Side-chain changes in a nanobody designed against an HMA domain-containing protein

The target was an HMA domain-containing protein from Desulfovibrionales.

Target sequence: MTTIRISGMSCGHCTGSVTKALNAIPGISNVQVSLSPGQASFDAAPEVDLKAVVQTIRDLGFEAEL

Starting nanobody, numbered sequentially rather than by an antibody scheme: QLQLVESGGGLVQAGGSLRLSCTASGSVLSEGWFRQGPGKEREFVAYILIEDGLSYYADSVKGRFTISRDNAKNTLYLQMNSLKSEDTAVYYCAAKAEIGGEYYDVWGKGTRVTVSS

Modelled complex:
């Protein structure tokens, strides 16, 4: 299980957007996104590049870090 | 059942270029390329989020490889320029699809790229 801290999510629309984007990444499963604490948790296959996952969340407009 | 059909692999000299193709038989949320070099673990190369148009690259290929998609043909491309011997690998097309509210990964069989000096 991998957890990314996310800042700047303010409502259920934000968590929905992050959830959709993460579920679209090949090799990611069991996605859970929360507002409080602001974070996403998921399982990632070994070949998934977590830097690219973090950048995906940042491109949605949020601050993100592992 | 969603299928991915890869093509375009082959033998190429270092410094050369090659374009890989992957055609999906149905709707996908994203597509990408992963590769496995001799004696190495399979690693990420690039992926594209189809709805958003956003693409991401491994550091080792940035500036040399370009991922793109022809949505009308449902076909993913990987343009590989300035090829190095380190790029020798079996390249796999991968996609994320959704059926009945469930997400799943689909993998192609792979296409071999050999970069000779």
């Amino acid at each position: 299980m991998t957890t990314i801290r996310i800042s700047g999510m303010s409502c259920g629309h934000c968590t929905g957007s992050v959830t959709k984007a993460l579920n679209a990444i090949p090799g990611i499963s069991n996605v859970q996104v929360s507002l409080s604490p602001g974070q996403a948790s998921f399982d990632a296959a070994p070949e998934v590049d977590l830097k690219a996952v973090v950048q995906t969340i940042r491109d949605l407009g949020f601050e993100a870090e592992l | 059942q969603l299928q991915l059909v890869e093509s375009g692999g082959g033998l190429v000299q270092a410094g050369g270029s090659l374009r890989l193709s992957c055609t999906a038989s149905g709707s996908v949320l994203s597509e990408g390329w992963f590769r496995q070099g001799p004696g190495k673990e399979r690693e990420f190369v690039a992926y594209i989020l189809i709805e958003d148009g956003l693409s991401y690259y491994a550091d080792s290929v940035k500036g040399r490889f370009t991922i793109s998609r022809d949505n009308a043909k449902n076909t993913l491309y990987l343009q590989m320029n300035s090829l190095k011997s380190e790029d020798t690998a079996v390249y796999y097309c991968a996609a994320k699809a959704e059926i009945g509210g469930e997400y799943y990964d689909v993998w192609g069989k792979g296409t071999r790229v050999t970069v000779s000096s």

None of these binders was made or tested; all structures and binding effects were predicted.

The binder bearing S30R+Y56P+D105G was predicted to engage the target far less tightly than the starting design, the initial running best. Binder S30 and D105 had hydrogen-bonded to the backbone of target A24 and G27, respectively, while binder Y56 had lain against the target helix at Q55, T56 and D59. The candidate could not be placed reliably. Arginine may have crowded the site, and proline and glycine lacked the old hydrogen-bonding groups, but the effects were inseparable.

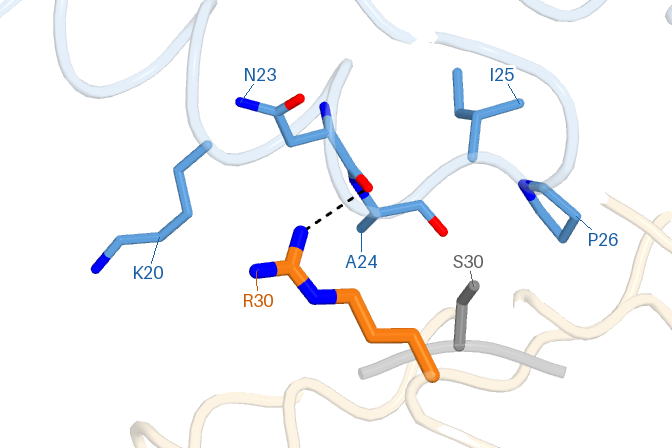
S30R near target N23, A24 and I25, with the old side chain gray, the new one orange and target residues blue. In every panel, a dashed line is a polar contact in that particular model; only those that persist from model to model count as bonds in the text.

For L29Y+K96W+D105H, predicted binding was far weaker than that of the running best. Binder K96 had hydrogen-bonded to the backbone of target N23, I25 and I28, binder D105 had rested on target P26, and binder L29 had grazed target A24. No dependable complex emerged. Lysine's ammonium group suits a cluster of backbone carbonyls, an arrangement that a rigid tryptophan probably could not satisfy.

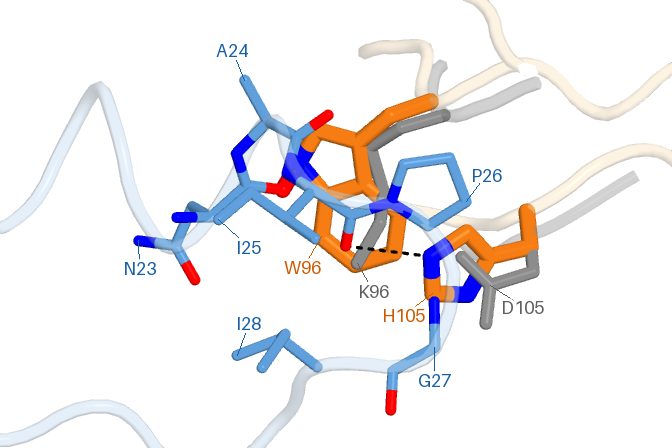
K96W and D105H beside target residues N23 to I28.

As a variant of the running best, L49T+Y56R+K96F was a far weaker binder in the prediction, with no clear binding position. Binder L49 had only brushed target A24, I25 and T56, so the other changes seemed likelier causes. Phenylalanine could not donate lysine's hydrogen bonds, and arginine, although complementary in charge to target D59, gave up the ring that had covered the helix.

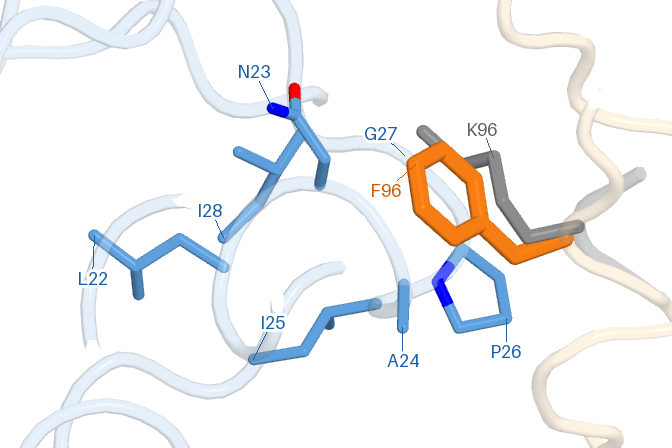
K96F laid onto the earlier design's pose, with target L22 to I28.

The candidate carrying S30Y+E51D+D105T was expected to hold the target less tightly than the running best. Binder E51 had formed a salt bridge with target K20; aspartate kept the charge but shortened the reach. Tyrosine and threonine may also have disturbed the hydrogen bonds to the backbone of target A24 and G27, although the new geometry was too uncertain to tell.

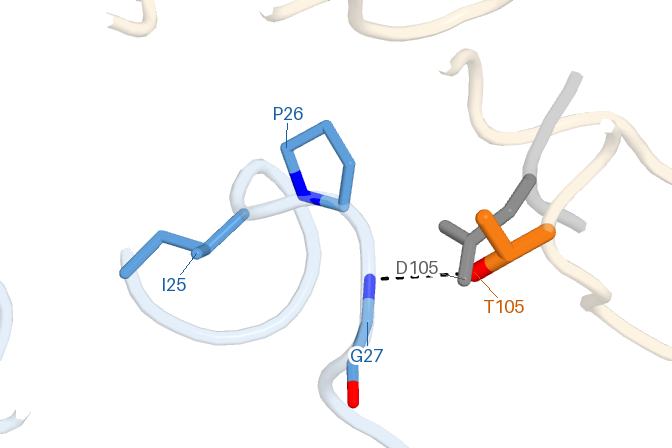
D105T beside target I25, P26 and G27.

With S30D+Y47M+K96E, computed binding fell far below that of the running best. Binder Y47 had touched target I25 and hydrogen-bonded to target T56 through a hydroxyl that methionine lacked. The new contacts could not be established, but in the old arrangement both added carboxylates would have faced the target backbone around A24, plausibly repelling its carbonyl oxygens.

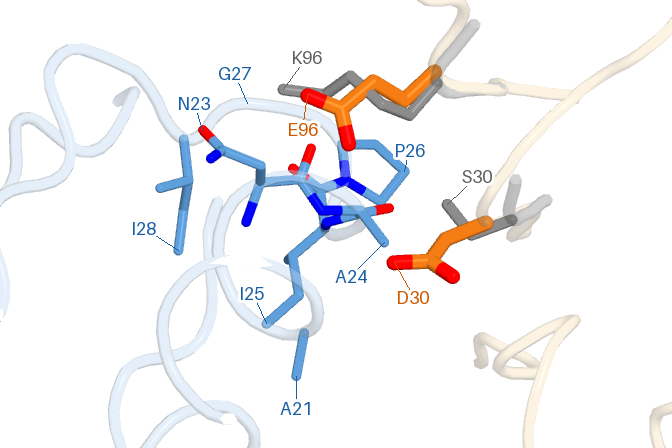
K96E and S30D overlaid on the earlier design's pose, near target N23 to I28.

The I50V+D52Q+S55T variant was modelled as about an equally effective binder, and the running best was retained. None of the original residues had made a lasting contact, and of the replacements only Q52 reached the target, just grazing A21. Elsewhere, binder W107 lost its packing against target E47, with no evident net cost.

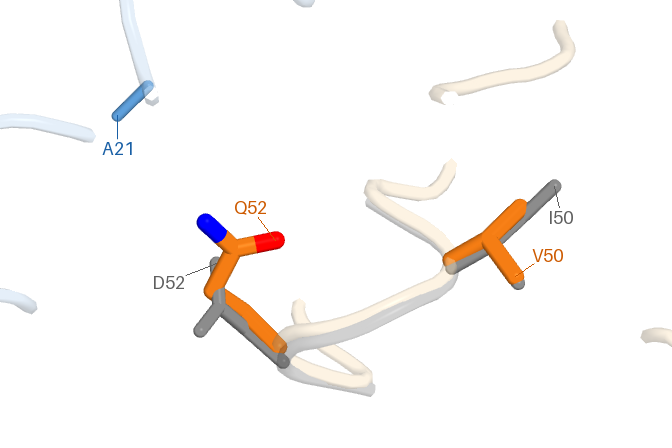
D52Q and I50V with target A21.

The binder bearing D52S+L54S was predicted to engage the target more tightly and became the running best. Binder position 52 had no stable contact before or after, and position 54 lost a faint one with target D59. The contacts therefore did not explain the gain. Small polar serines may simply have suited this binder loop.

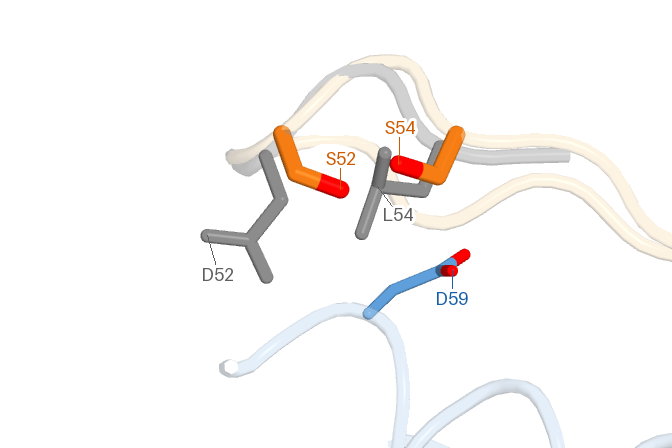
L54S and D52S with target D59.

Next came E98I+E102I, whose predicted binding was on par with that of the running best, so it was not kept. Neither the glutamates nor the isoleucines contacted the target consistently. Trading negative charges for hydrophobic groups in this part of the binder's third hypervariable loop made little net difference.

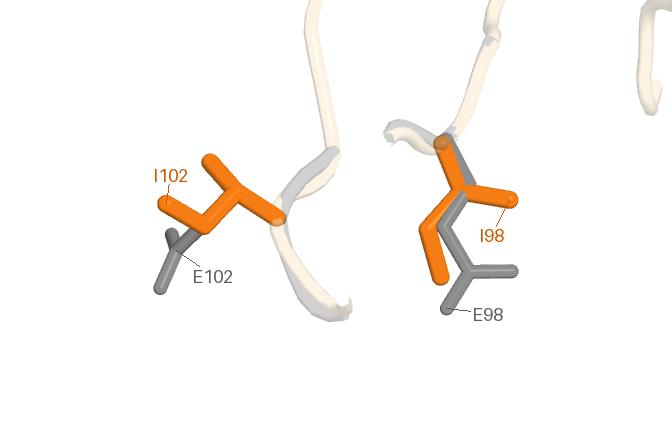
E98I and E102I, with no target residue close enough to draw.

Relative to the running best, Y47W+S54K+Y56S was a weaker binder in the prediction. Binder W47 packed against target I25, V48, A52 and V53, but lost tyrosine's hydrogen bonds to target T56 and the A52 backbone. Binder S56 merely skimmed target A52 and T56, giving up the ring's packing and its hydrogen bond to target D59. Binder K54, S30 and K96 gained packing against target D59, A24 and N23, respectively, which apparently did not repay those losses.

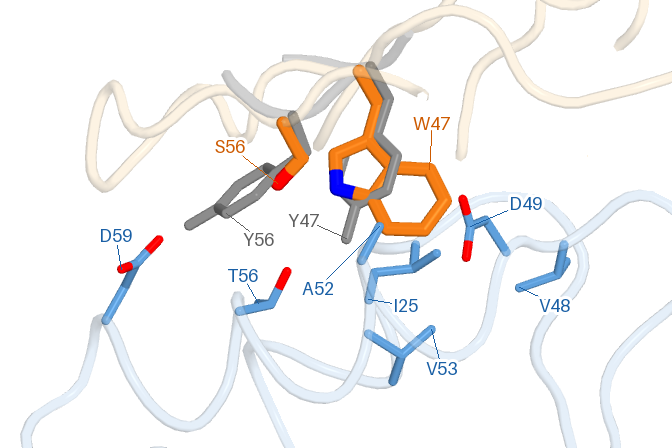
Y47W and Y56S with target I25, V48, A52, V53, T56 and D59.

The candidate with L49D+Y56L+Y103L was computed to bind far less tightly than the running best and had no trustworthy placement. Leucines replaced the binder rings that had lain on the target helix around T56 and on target N23. Aspartate put a charge where binder L49 had lightly met target A24 and T56, possibly an unfavorable place for a group that needs water.

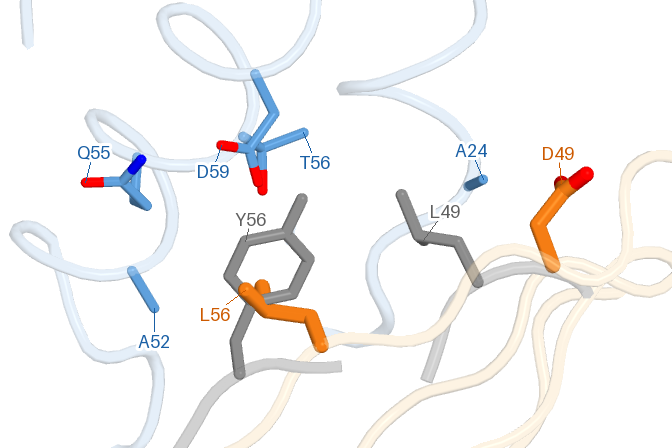
Y56L and L49D with target A24, Q55, T56 and D59.

For S30R+Y56S+A95M, modelled binding was far weaker than that of the running best, and the bound arrangement was unresolved. Small binder residues had sat close to the target, S30 at its A24 backbone and A95 just within reach of its P26. Long replacements may not have fitted, while serine at binder position 56 again removed the ring facing the helix.

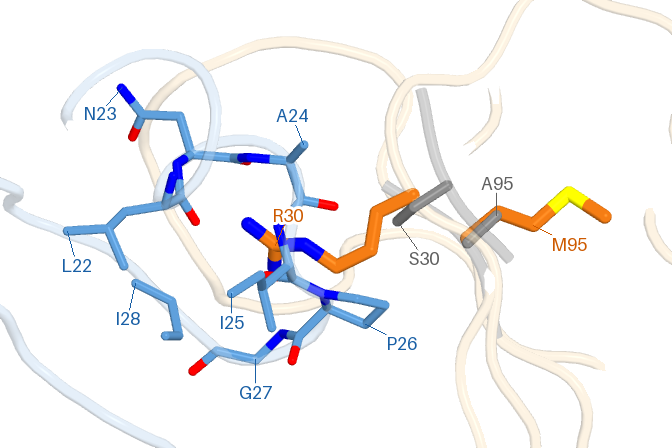
S30R and A95M superimposed on the earlier design's pose, with target L22 to I28.

As a variant of the running best, Y47N+K96E was predicted to be a much poorer binder, with no credible complex. Asparagine was probably too short to span target I25, A52 and T56 as binder Y47 had. Glutamate offered no side-chain donor to the backbone of target N23, I25 and I28. The pair thus altered the binder's hold on both helix and loop.

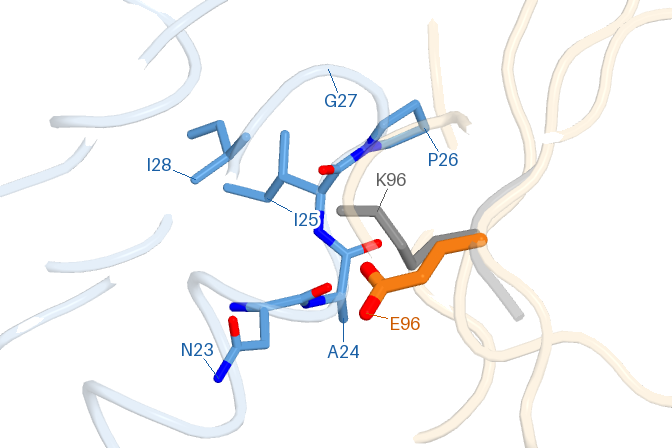
K96E laid onto the earlier design's pose, beside target N23 to I28.

The binder bearing Y56W+A95V+Y103F was expected to engage the target far less tightly than the running best. Much survived: binder W56 still packed against target Q55 and T56 and hydrogen-bonded to target D59, though without packing on it, and binder V95 and F103 kept their predecessors' contacts. However, binder Y47 lost its hydrogen bond to the target A52 backbone, and binder K96 exchanged its bond to target N23 for packing. Extra bulk may have shifted the interface, but the contacts only partly explained so large a drop.

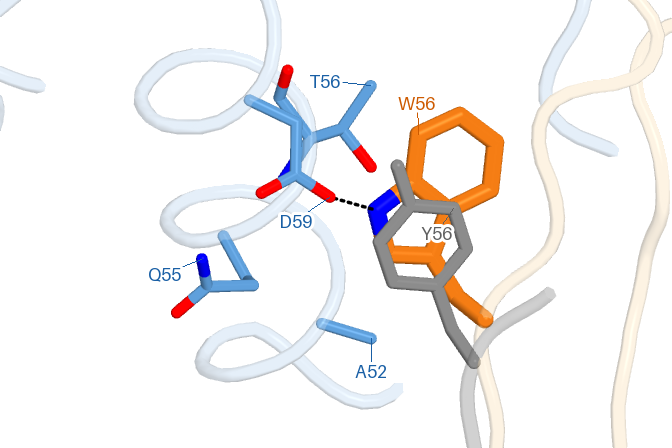
Y56W with target A52, Q55, T56 and D59.

In the case of Y56F+Y103V, predicted binding was far weaker than that of the running best, and the binder's position was uncertain. Phenylalanine kept the ring but lacked the hydroxyl that had bonded to target D59, while valine offered less surface to target N23. The hydroxyl may have mattered, although the paired change prevented a firm conclusion.

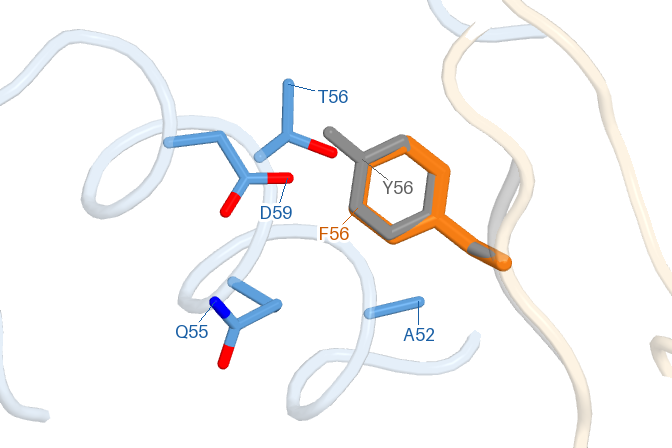
Y56F overlaid on the earlier design's pose, with target A52, Q55, T56 and D59.

The E31Q+S52V+E102R variant was a stronger binder in the prediction and took over as the running best. None of these binder positions had a persistent target contact before or after, leaving the gain unexplained by contacts. The binder became less negative, which might have helped, although removing two glutamates in E98I+E102I had not.

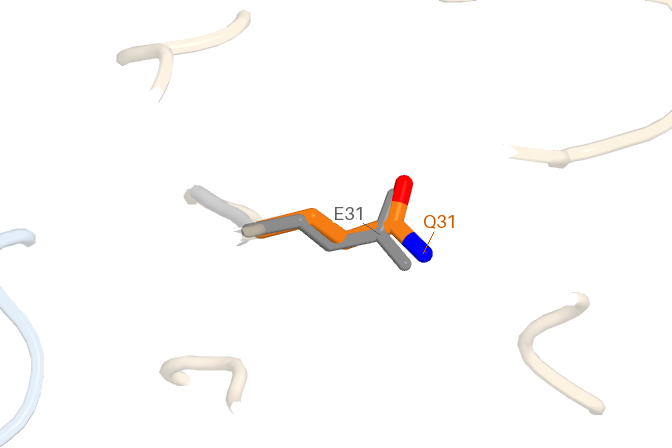
E31Q, with no target residue near enough to show.

The candidate carrying Q31M+S54L+R102E was modelled to bind about as tightly as the running best and was set aside. Binder L54 regained its light touch on target D59, while positions 31 and 102 still had no steady partner. Restoring L54 and E102 without a clear penalty suggested that neither position alone had decided the earlier gains.

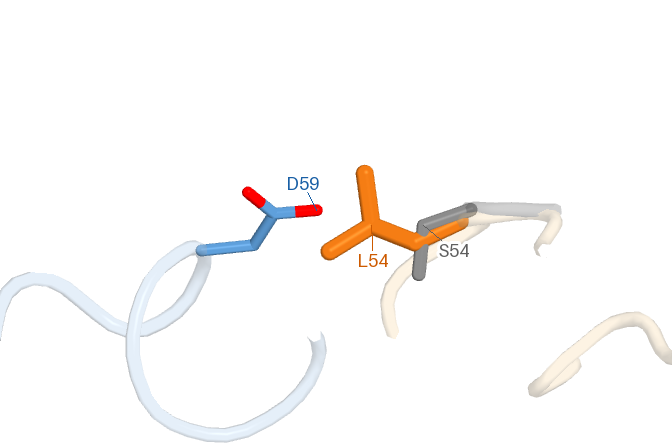
S54L with target D59.

For V52S+E98I+Y104T, computed binding was stronger than that of the running best, which it replaced. Neither old nor new side chains held a regular contact with the target, so any benefit was presumably indirect, perhaps through loop shape. Binder position 52 had now moved from serine to valine and back in improving candidates, a warning against crediting every member of a successful set.

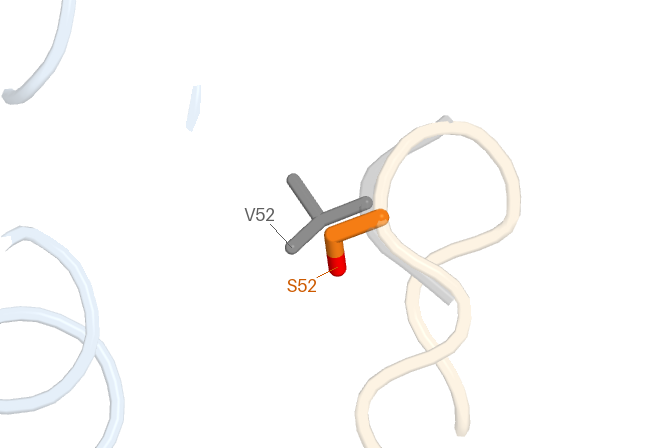
V52S, with no target residue within drawing range.

As a variant of the running best, Y47E+K96N+Y103P was a far weaker predicted binder and could not be positioned with confidence. Glutamate put a charge where binder Y47 had packed against nonpolar target I25 and A52. Asparagine probably lacked lysine's reach to the backbone of target I25 and I28, and proline removed the ring beside target N23.

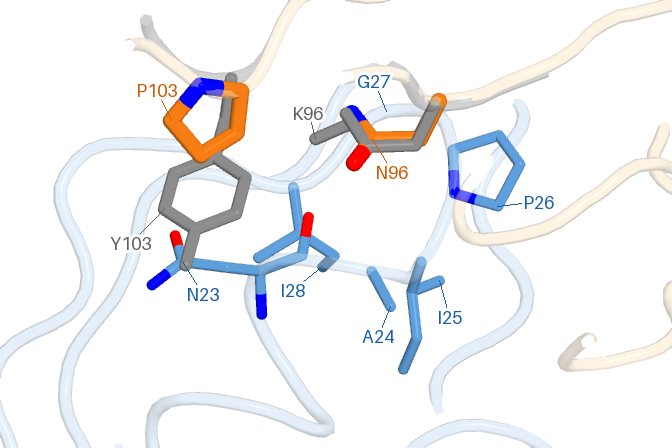
K96N and Y103P superimposed on the earlier design's pose, with target N23 to I28.

The best design overall carried E31Q+D52S+L54S+E98I+E102R+Y104T and was predicted to bind far better than the start, with a confidently modelled interface.

Final sequence: QLQLVESGGGLVQAGGSLRLSCTASGSVLSQGWFRQGPGKEREFVAYILIESGSSYYADSVKGRFTISRDNAKNTLYLQMNSLKSEDTAVYYCAAKAIIGGRYTDVWGKGTRVTVSS

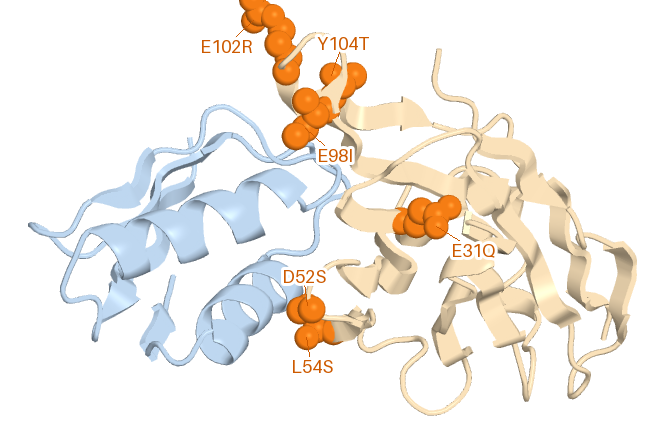
The whole final complex, with the target pale blue, the binder pale orange and side chains that differ from the start as orange spheres.

The predictions favored preserving the central contacts. These were lysine at binder position 96 to donate hydrogen bonds to the target loop backbone at I25 and I28, tyrosine at 47 to link target I25 with A52 and T56, and tyrosine at 56 to cover the helix and bond to target D59. Around them, the favored binder had a small donor, S30, at target A24, D105 against target P26 and G27, and Y103 on target N23. Every candidate altering one of these was predicted to bind worse, although none was changed alone. Binder R42, E51 and D59 supplied complementary charges to target E47, K20 and K51, respectively. Binder F34 and F44, never varied, packed around target P26 and E47 to A52, with F44 also pairing backbone to backbone with target E47.

The predictions disfavored combinations that put acidic or aromatic residues at binder position 96, replaced the interface tyrosines even with other aromatics, or enlarged positions 30 and 95. They favored certain combinations at positions with little or no target contact, each removing an acidic residue, though that removal alone did not ensure a gain.